# Reading the Surface of a Polyketide Cyclase: What Helps a Small Helical Binder

Close to the very start of the target chain sits an exposed phenylalanine, a large greasy ring on a loop where a binder can reach it. The target is a polyketide cyclase from Pseudomonadota, and the sequence shown may be one domain of it. The binder is a small protein of 87 residues, built from helices.

Every structure here is modelled, and every effect on binding is a computed prediction, not a laboratory measurement.

Target sequence: MFNLGSREPVIAKARILIERPPAEIFRYLGDGFFENYPKWSPEVIELERITDGALKLGTIARQVRIDQGRRTETRFTINVYERDKRLGFAGVSDPFRCTYELREINSGKSAELIFTFELSEIQIFMRPFEKLIRVVVQEGAERTVRNLKQLTEAGKQAAASSNASSH

Starting binder sequence: MTKEEAEKLAKKIFSEIVKEAKEIEDKGDEEKGKKLRKELDKDEEFLLNLPELDKKEVKKIWKQLFRLVDLIINAIKKQKKKKKKKK

That phenylalanine is the target's F2. Its neighbours at the site are M1 and L4 on the same stretch of chain, and F125, M126, F129, L132, I133 and V136 further on, mostly helical. Around this greasy strip lie charged and polar groups: R70 and Q68 on one side, E121 and Q123 on another, E139 towards the far end. The starting binder lays two helices on this surface. Helix 1 brings E7, K11, F14, V18 and K22; helix 3 brings E57, I61, Q64, L65, F66, L68, L71, I72 and K78. Each variant below alters the current lead, and a change is kept only if the prediction improves.

## The F129 contact and the F2–F125 pocket

What happens if I72 on the binder's helix 3 is swapped for its isomer, I72->L? In the starting design I72 rests against the target's F129. Both side chains are greasy and equal in size, and only the branching differs.

Predicted affinity falls, so I72 stays. L72 still touches F129 and adds L132, yet the extra contact brings no predicted gain. The model also places the binder's K78 near the target's R143, two positive charges that should repel. That may be part of the cost, but the contacts don't settle the matter.

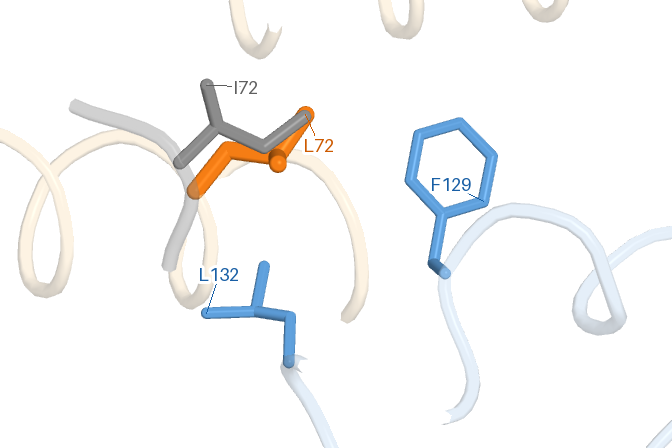
Close-up of I72->L, with the old side chain in gray, the new one in orange, and the target's F129 and L132 in blue. Only one of the repeated predictions is pictured each time, with dashes for its possible hydrogen bonds; the discussion ignores those that don't recur across predictions.

Now turn to helix 1, where F14 sits between the target's F2 and F125, ring against ring. Does the smaller, non-aromatic side chain of F14->V serve this pocket better or worse?

The variant is predicted to strengthen binding, and V14 joins the current lead. V14 still touches both F2 and F125. Elsewhere, the binder's I61 now reaches F125 and its D70 comes against the target's Q68, while K22 loses a hydrogen bond to the backbone of P128. A likely reading is that a smaller side chain relieves crowding and lets its neighbours settle closer.

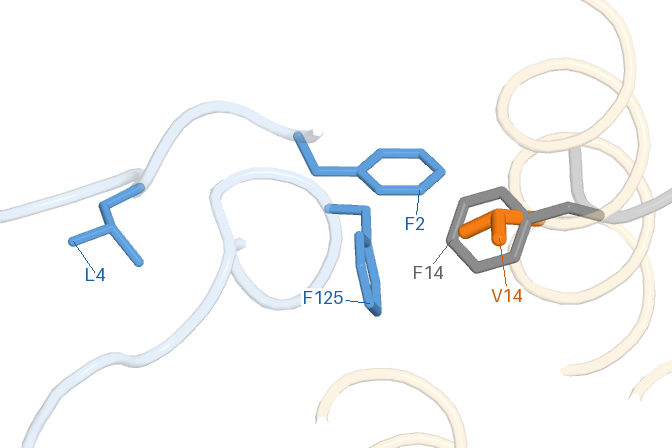
Close-up of F14->V beside the target's F2, L4 and F125.

Q64, on helix 3, lies near the target's E121, I122, Q123 and M126, with only light contact in the current lead. Leucine is about the same size but has no polar group. How does Q64->L fare?

By the model, this variant is much less likely to bind, and Q64 is retained. The prediction no longer settles on a dependable placement for the binder, so there are no new contacts to interpret. The probable reason is polarity: leucine can't form hydrogen bonds through its side chain, and part of this neighbourhood is polar.

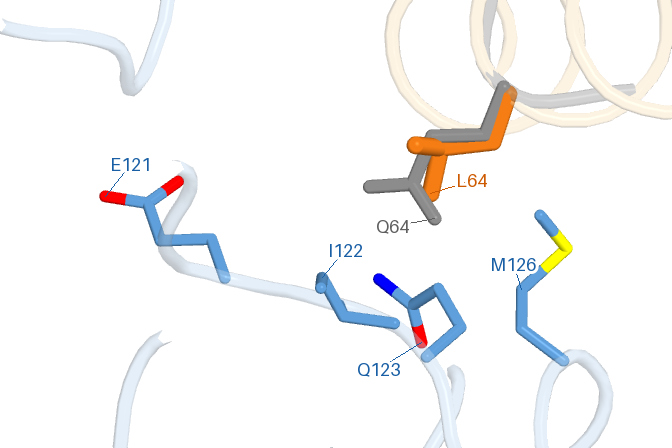
Close-up of Q64->L, with the variant laid onto the earlier design's pose, near the target's E121, I122, Q123 and M126.

Back in the pocket on helix 1, V14 touches F2 and F125. Tyrosine would return an aromatic ring to this position, this time with a hydroxyl group. Is V14->Y a step forward or back?

Predicted binding is sharply reduced, and V14 remains. Again the model gives no trustworthy arrangement of the two chains. Size is the simplest inference, since tyrosine is far bulkier than valine and the pocket may not have room for it.

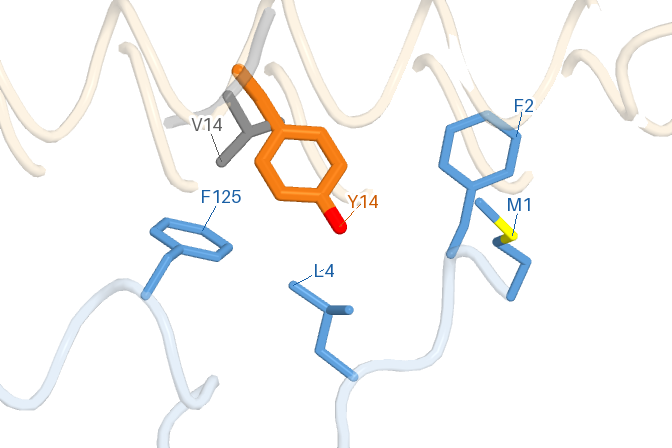
Close-up of V14->Y near the target's M1, F2, L4 and F125.

## Along helix 1, with a return to Q64

A10 is a turn of helix before V14 and just grazes the target's M1 and F2. Does a larger greasy side chain, A10->L, make more of these two neighbours?

The variant is expected to reduce affinity, and A10 is kept. L10 finds no lasting contact with the target. Around it, E7 no longer touches M1, and both K11 and E57 lose hydrogen bonds to the backbone of M1. The added bulk probably disturbs the way the start of the target chain is held.

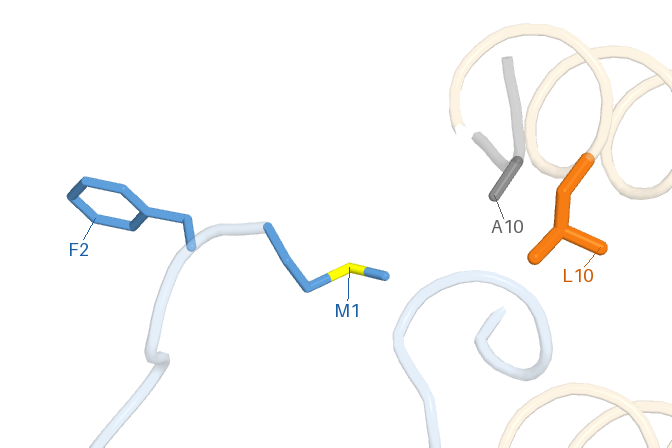
Close-up of A10->L beside the target's M1 and F2.

Position 64 comes up again, with the same light contacts to E121, I122, Q123 and M126. Methionine is long and flexible like glutamine, but largely nonpolar. What does Q64->M do?

Predicted affinity falls steeply, and the lead keeps its glutamine. As with leucine, the model can't place the binder with any assurance. Two nonpolar replacements of different shape fare badly, which suggests that the amide of glutamine matters here.

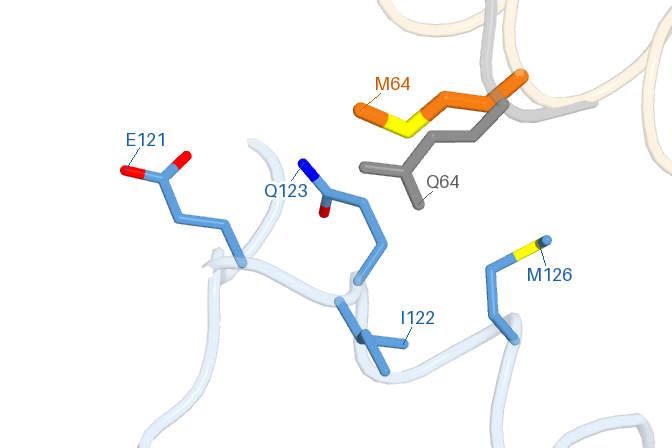
Close-up of Q64->M near the target's E121, I122, Q123 and M126.

K22 lies further along helix 1, where its long side chain runs against the ring of F129. Aspartate is shorter and carries the opposite charge. Would K22->D hold this part of the interface?

The model makes this variant far less likely to bind, and K22 stays in place. No reliable pose emerges, so the contacts can't show what goes wrong. One plausible cause is length: aspartate lacks the carbon chain that lysine lays against the phenylalanine.

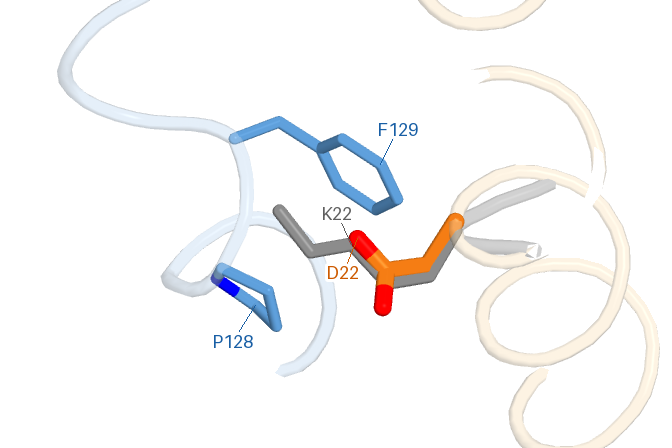
Close-up of K22->D, with the variant laid onto the earlier design's pose, near the target's P128 and F129.

K11 does two jobs in the current lead. Its side chain makes a hydrogen bond to the backbone of M1, and it also lies against F2. Phenylalanine could offer F2 a ring for company. How does K11->F score against the lysine?

It is predicted to weaken binding greatly, so the lysine is retained. The model loses its grip on how the two proteins meet, and no new contacts can be read. A phenylalanine side chain can't make the hydrogen bond that K11 makes, which is a reasonable, though unproven, explanation.

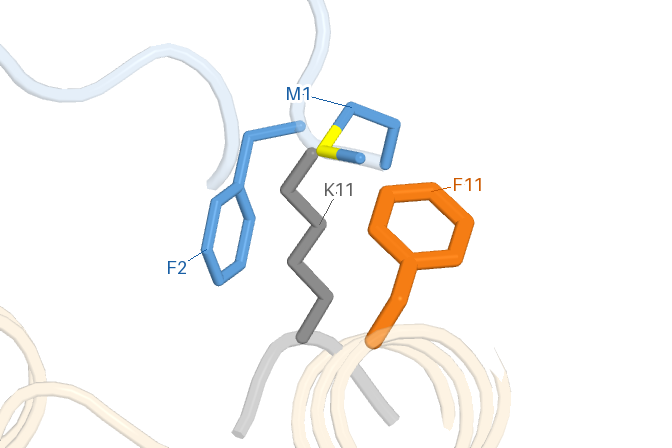
Close-up of K11->F beside the target's M1 and F2.

## Around the first residues of the target

Across from K11, on helix 3, E57 makes hydrogen bonds to the backbone of M1 and F2 and touches M1. Tryptophan is the largest side chain available, and aromatic as well. What becomes of the interface with E57->W?

Predicted binding is strongly reduced, and E57 remains. W57 does lie against F2, but its predecessor's hydrogen bonds are gone. K11 also loses its bond to the backbone of M1, and I61 no longer touches F2. It seems that aromatic contact doesn't make up for the lost polar anchoring.

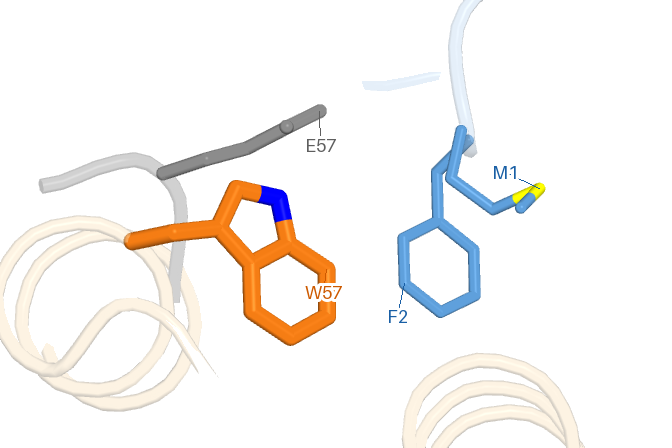
Close-up of E57->W beside the target's M1 and F2.

V14 still sits against F2 and F125. Threonine has nearly the same size and shape, but exchanges a methyl group for a hydroxyl. Does V14->T matter?

It does: predicted affinity falls, and valine holds its place. T14 keeps F125 but lets go of F2. The hydrogen bonds from K11 and E57 to the backbone of M1 disappear, as does the one from E57 to the backbone of F2. Because size hardly changes, the added polarity in a greasy pocket is the likeliest fault.

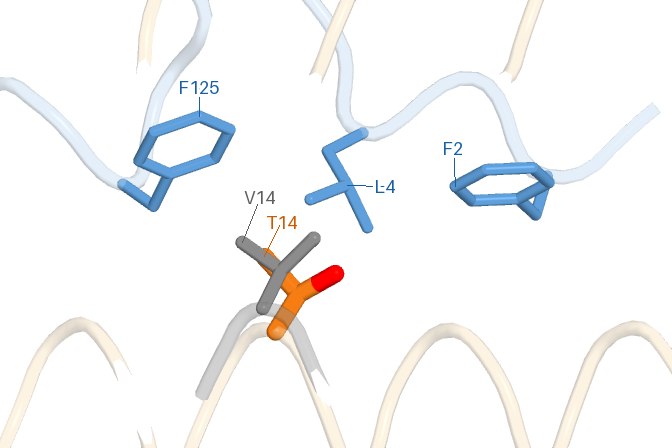
Close-up of V14->T near the target's F2, L4 and F125.

L53 lies in the loop before helix 3 and has only slight contact with M1. Would the broader ring of L53->F improve the fit there?

The variant is less likely to bind, by the model, and L53 is kept. F53 does press more firmly on M1. Meanwhile K11 loses its hydrogen bond to the backbone of M1, and the binder's D70 loses touch with Q68. The bulkier ring may gain its contact at the expense of that hydrogen bond.

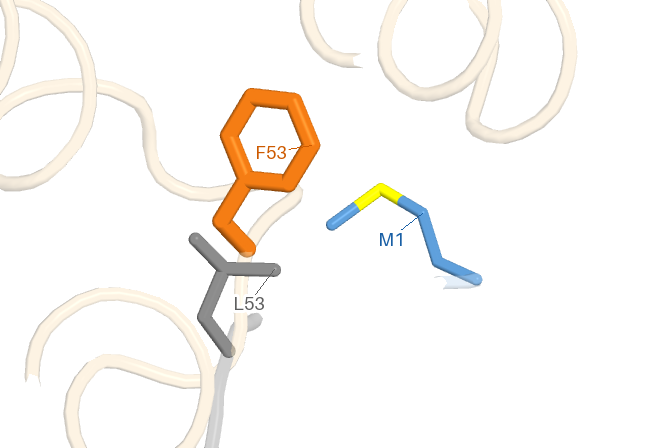
Close-up of L53->F beside the target's M1.

## The R70 edge and the far greasy patch

On the edge of helix 3, the ring of F66 lies against the target's R70. Leucine is smaller and not aromatic. Is F66->L a gain or a loss?

The variant is expected to enhance affinity, and L66 enters the current lead alongside V14. L66 keeps the contact with R70, while the binder's D70 no longer touches Q68. These contacts don't explain the gain. They show only that an aromatic ring isn't needed to cover R70 here.

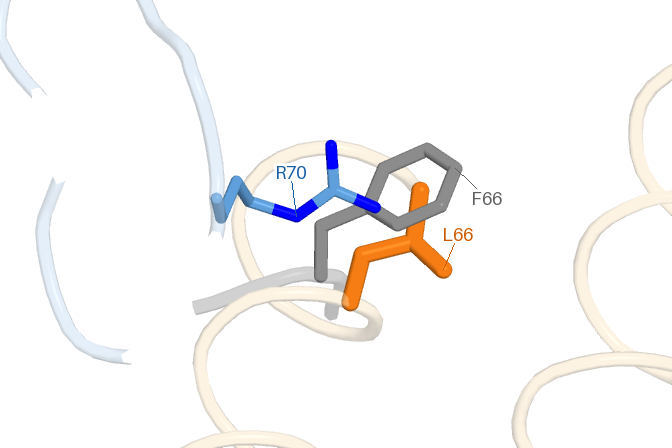
Close-up of F66->L beside the target's R70.

The number 70 belongs to two residues at this edge: the binder's D70 sits close to the target's R70 and Q68, touching both lightly. Glutamine is longer than aspartate and uncharged. What does D70->Q change?

Predicted binding drops by a large margin, and the aspartate stays. Q70 makes fuller contact with Q68, but it brings no negative charge to the target's positively charged R70. Loss of that attraction is the probable reason.

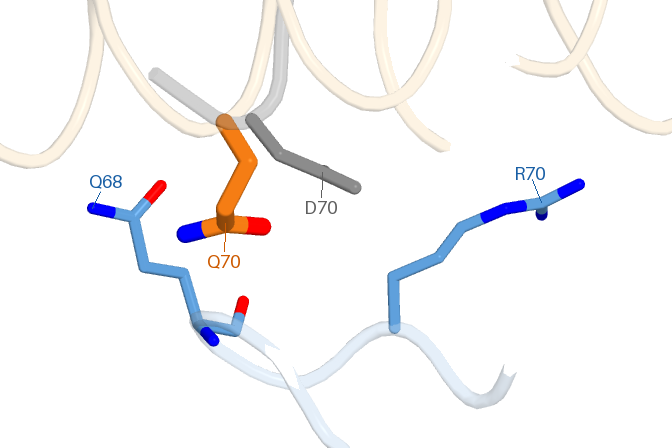
Close-up of D70->Q on the binder near the target's Q68 and R70.

Next along helix 3, L71 touches the target's V136. Methionine is also greasy, but unbranched and more flexible. How does L71->M compare?

Predicted affinity rises, and M71 is carried forward with V14 and L66. The new side chain meets L132 and I133 as well as V136. Its longer, more pliable shape probably lets it cover more of this greasy patch. The gain comes even though the binder's R37 now lies near the target's R70, a pairing of like charges.

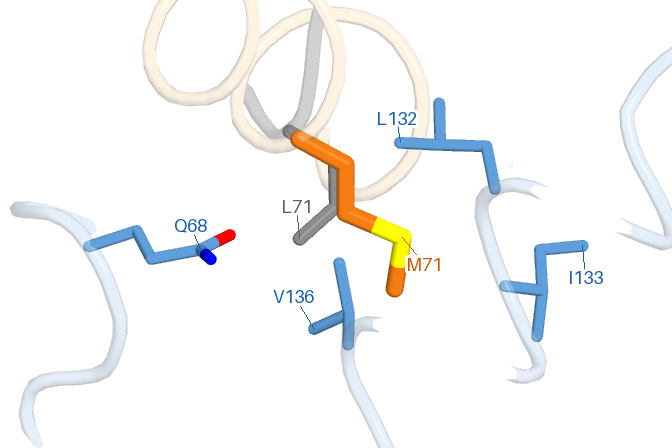
Close-up of L71->M near the target's Q68, L132, I133 and V136.

With M71 in place, the binder's D70 forms a salt bridge with the target's R70. Does D70->Q look any different against this new lead?

The variant is again predicted to weaken binding, though the drop is less severe than before, and D70 is retained. Q70 touches Q68 as it did earlier, and the salt bridge is gone. The inference is the same in both settings: a negative charge suits R70 better than a neutral amide does.

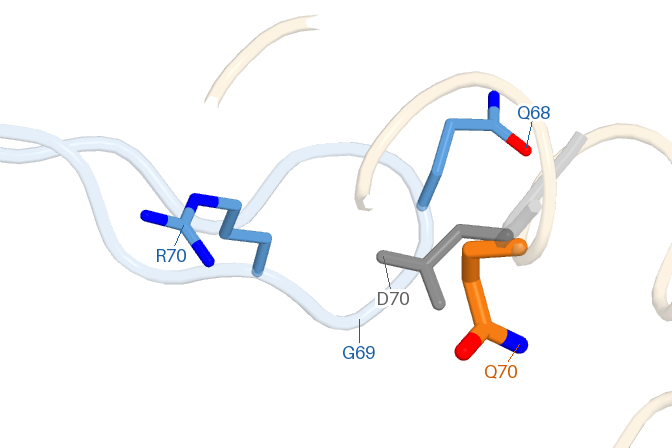
Close-up of D70->Q in the later lead, near the target's Q68, G69 and R70.

## The middle of helix 3 and the start of the target chain

L68 faces the target's M126 and F129 from the middle of helix 3. Its isomer carries the branch closer to the backbone. Where does L68->I leave the prediction?

Predicted binding is essentially unchanged, so the lead keeps its leucine. I68 touches L132 and I133 in addition to M126 and F129, and the nearby Q64 gains M126, while E25 loses F129. The gains and the loss may roughly cancel. Either greasy isomer appears to suit this spot.

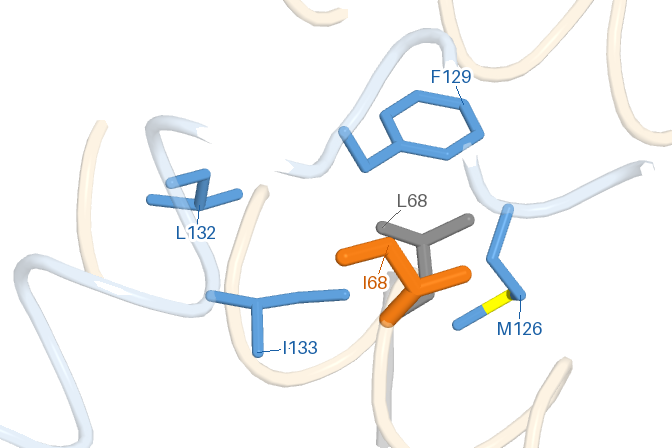
Close-up of L68->I near the target's M126, F129, L132 and I133.

In the current lead, Q64 makes hydrogen bonds to the backbone of E121 and Q123 and lies against Q123. What follows when Q64->L is tried in this setting?

Predicted affinity falls by a wide margin, and Q64 stays. The model now puts the binder in a different position on the target, where L64 meets I133 and V136. Leucine can't replace the side-chain hydrogen bonds, which probably helps to explain the result. Since the whole pose shifts, a contact-by-contact comparison says little more.

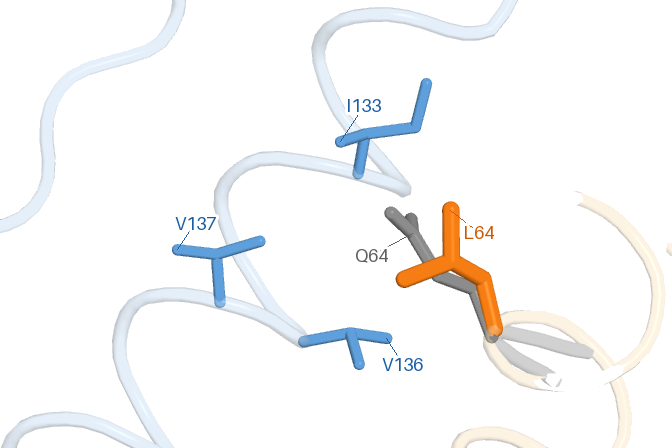
Close-up of Q64->L, with the old binder laid onto the new pose, near the target's I133, V136 and V137.

E57 now rests against F2. Asparagine is one carbon shorter and has no charge, though it remains polar. Is E57->N an acceptable stand-in?

The variant is predicted to bind less well, and glutamate remains. N57 touches F2 and also N3, so a simple tally of neighbours doesn't account for the loss. The shorter reach or the missing charge could be responsible, and this comparison can't separate them.

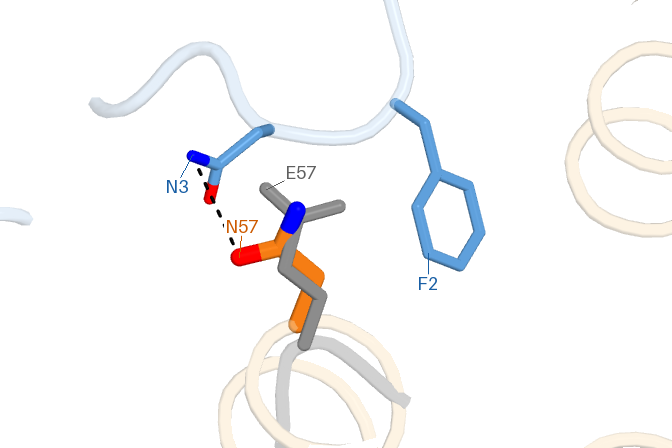
Close-up of E57->N beside the target's F2 and N3.

## The finished interface

The best design by prediction is the starting binder with three changes, F14->V + F66->L + L71->M, and its predicted affinity is far above that of the start.

Final binder sequence: MTKEEAEKLAKKIVSEIVKEAKEIEDKGDEEKGKKLRKELDKDEEFLLNLPELDKKEVKKIWKQLLRLVDMIINAIKKQKKKKKKKK

In its modelled complex, the binder's V14 meets L4 and F125, and I61 touches F2, L4, Q123 and F125. V18, A21, K22, L68 and I72 all gather around F129. At the rim, salt bridges join K60 to E121, K63 to D94, D70 to R70, and K78 to E139.

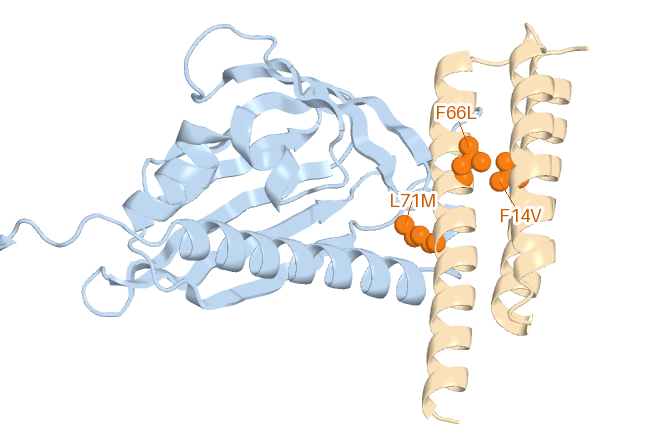
The whole final complex, with the target in pale blue, the binder in pale orange, and the side chains that differ from the start as orange spheres.

## What this target wants from a binder

The predictions favor a greasy core with modest side chains, held at its edges by well-placed polar and charged groups.

In the F2–F125 pocket, position 14 wants something small and nonpolar. Valine is preferred over phenylalanine, tyrosine and threonine, so both bulk and polarity appear to count against a design. A10, close by, is also best left small, as far as its one replacement shows.

At the start of the target chain, K11 and E57 deserve protection. Both can make hydrogen bonds to the target's backbone there, though the bonds come and go between models. Phenylalanine at 11 fares badly, as do tryptophan and asparagine at 57. A larger ring at L53 doesn't help either, even with more contact to M1.

Q64 is the clearest polar requirement. Leucine fails there in two settings and methionine in one, which fits a need for a side chain that can hydrogen bond near E121 and Q123. At the R70 edge, the binder's position 70 favors a negative charge, and glutamine is worse both times. Leucine at 66 is enough to cover R70 without an aromatic ring.

Around F129 and the patch of L132, I133 and V136, greasy side chains are favored, but their shape matters unevenly. Position 71 prefers methionine to leucine, position 72 prefers isoleucine to leucine, and position 68 accepts either leucine or isoleucine. K22, lying along F129, shouldn't become aspartate, though that single test can't separate length from charge.

The broader lesson is that more contact doesn't always mean a better prediction. Several variants touch more of the target at the changed position and still score lower, often where a hydrogen bond or a salt bridge is lost. The salt bridges of K60, K63 and K78 look sensible as chemistry, but no change tests them here, so their value remains an open question.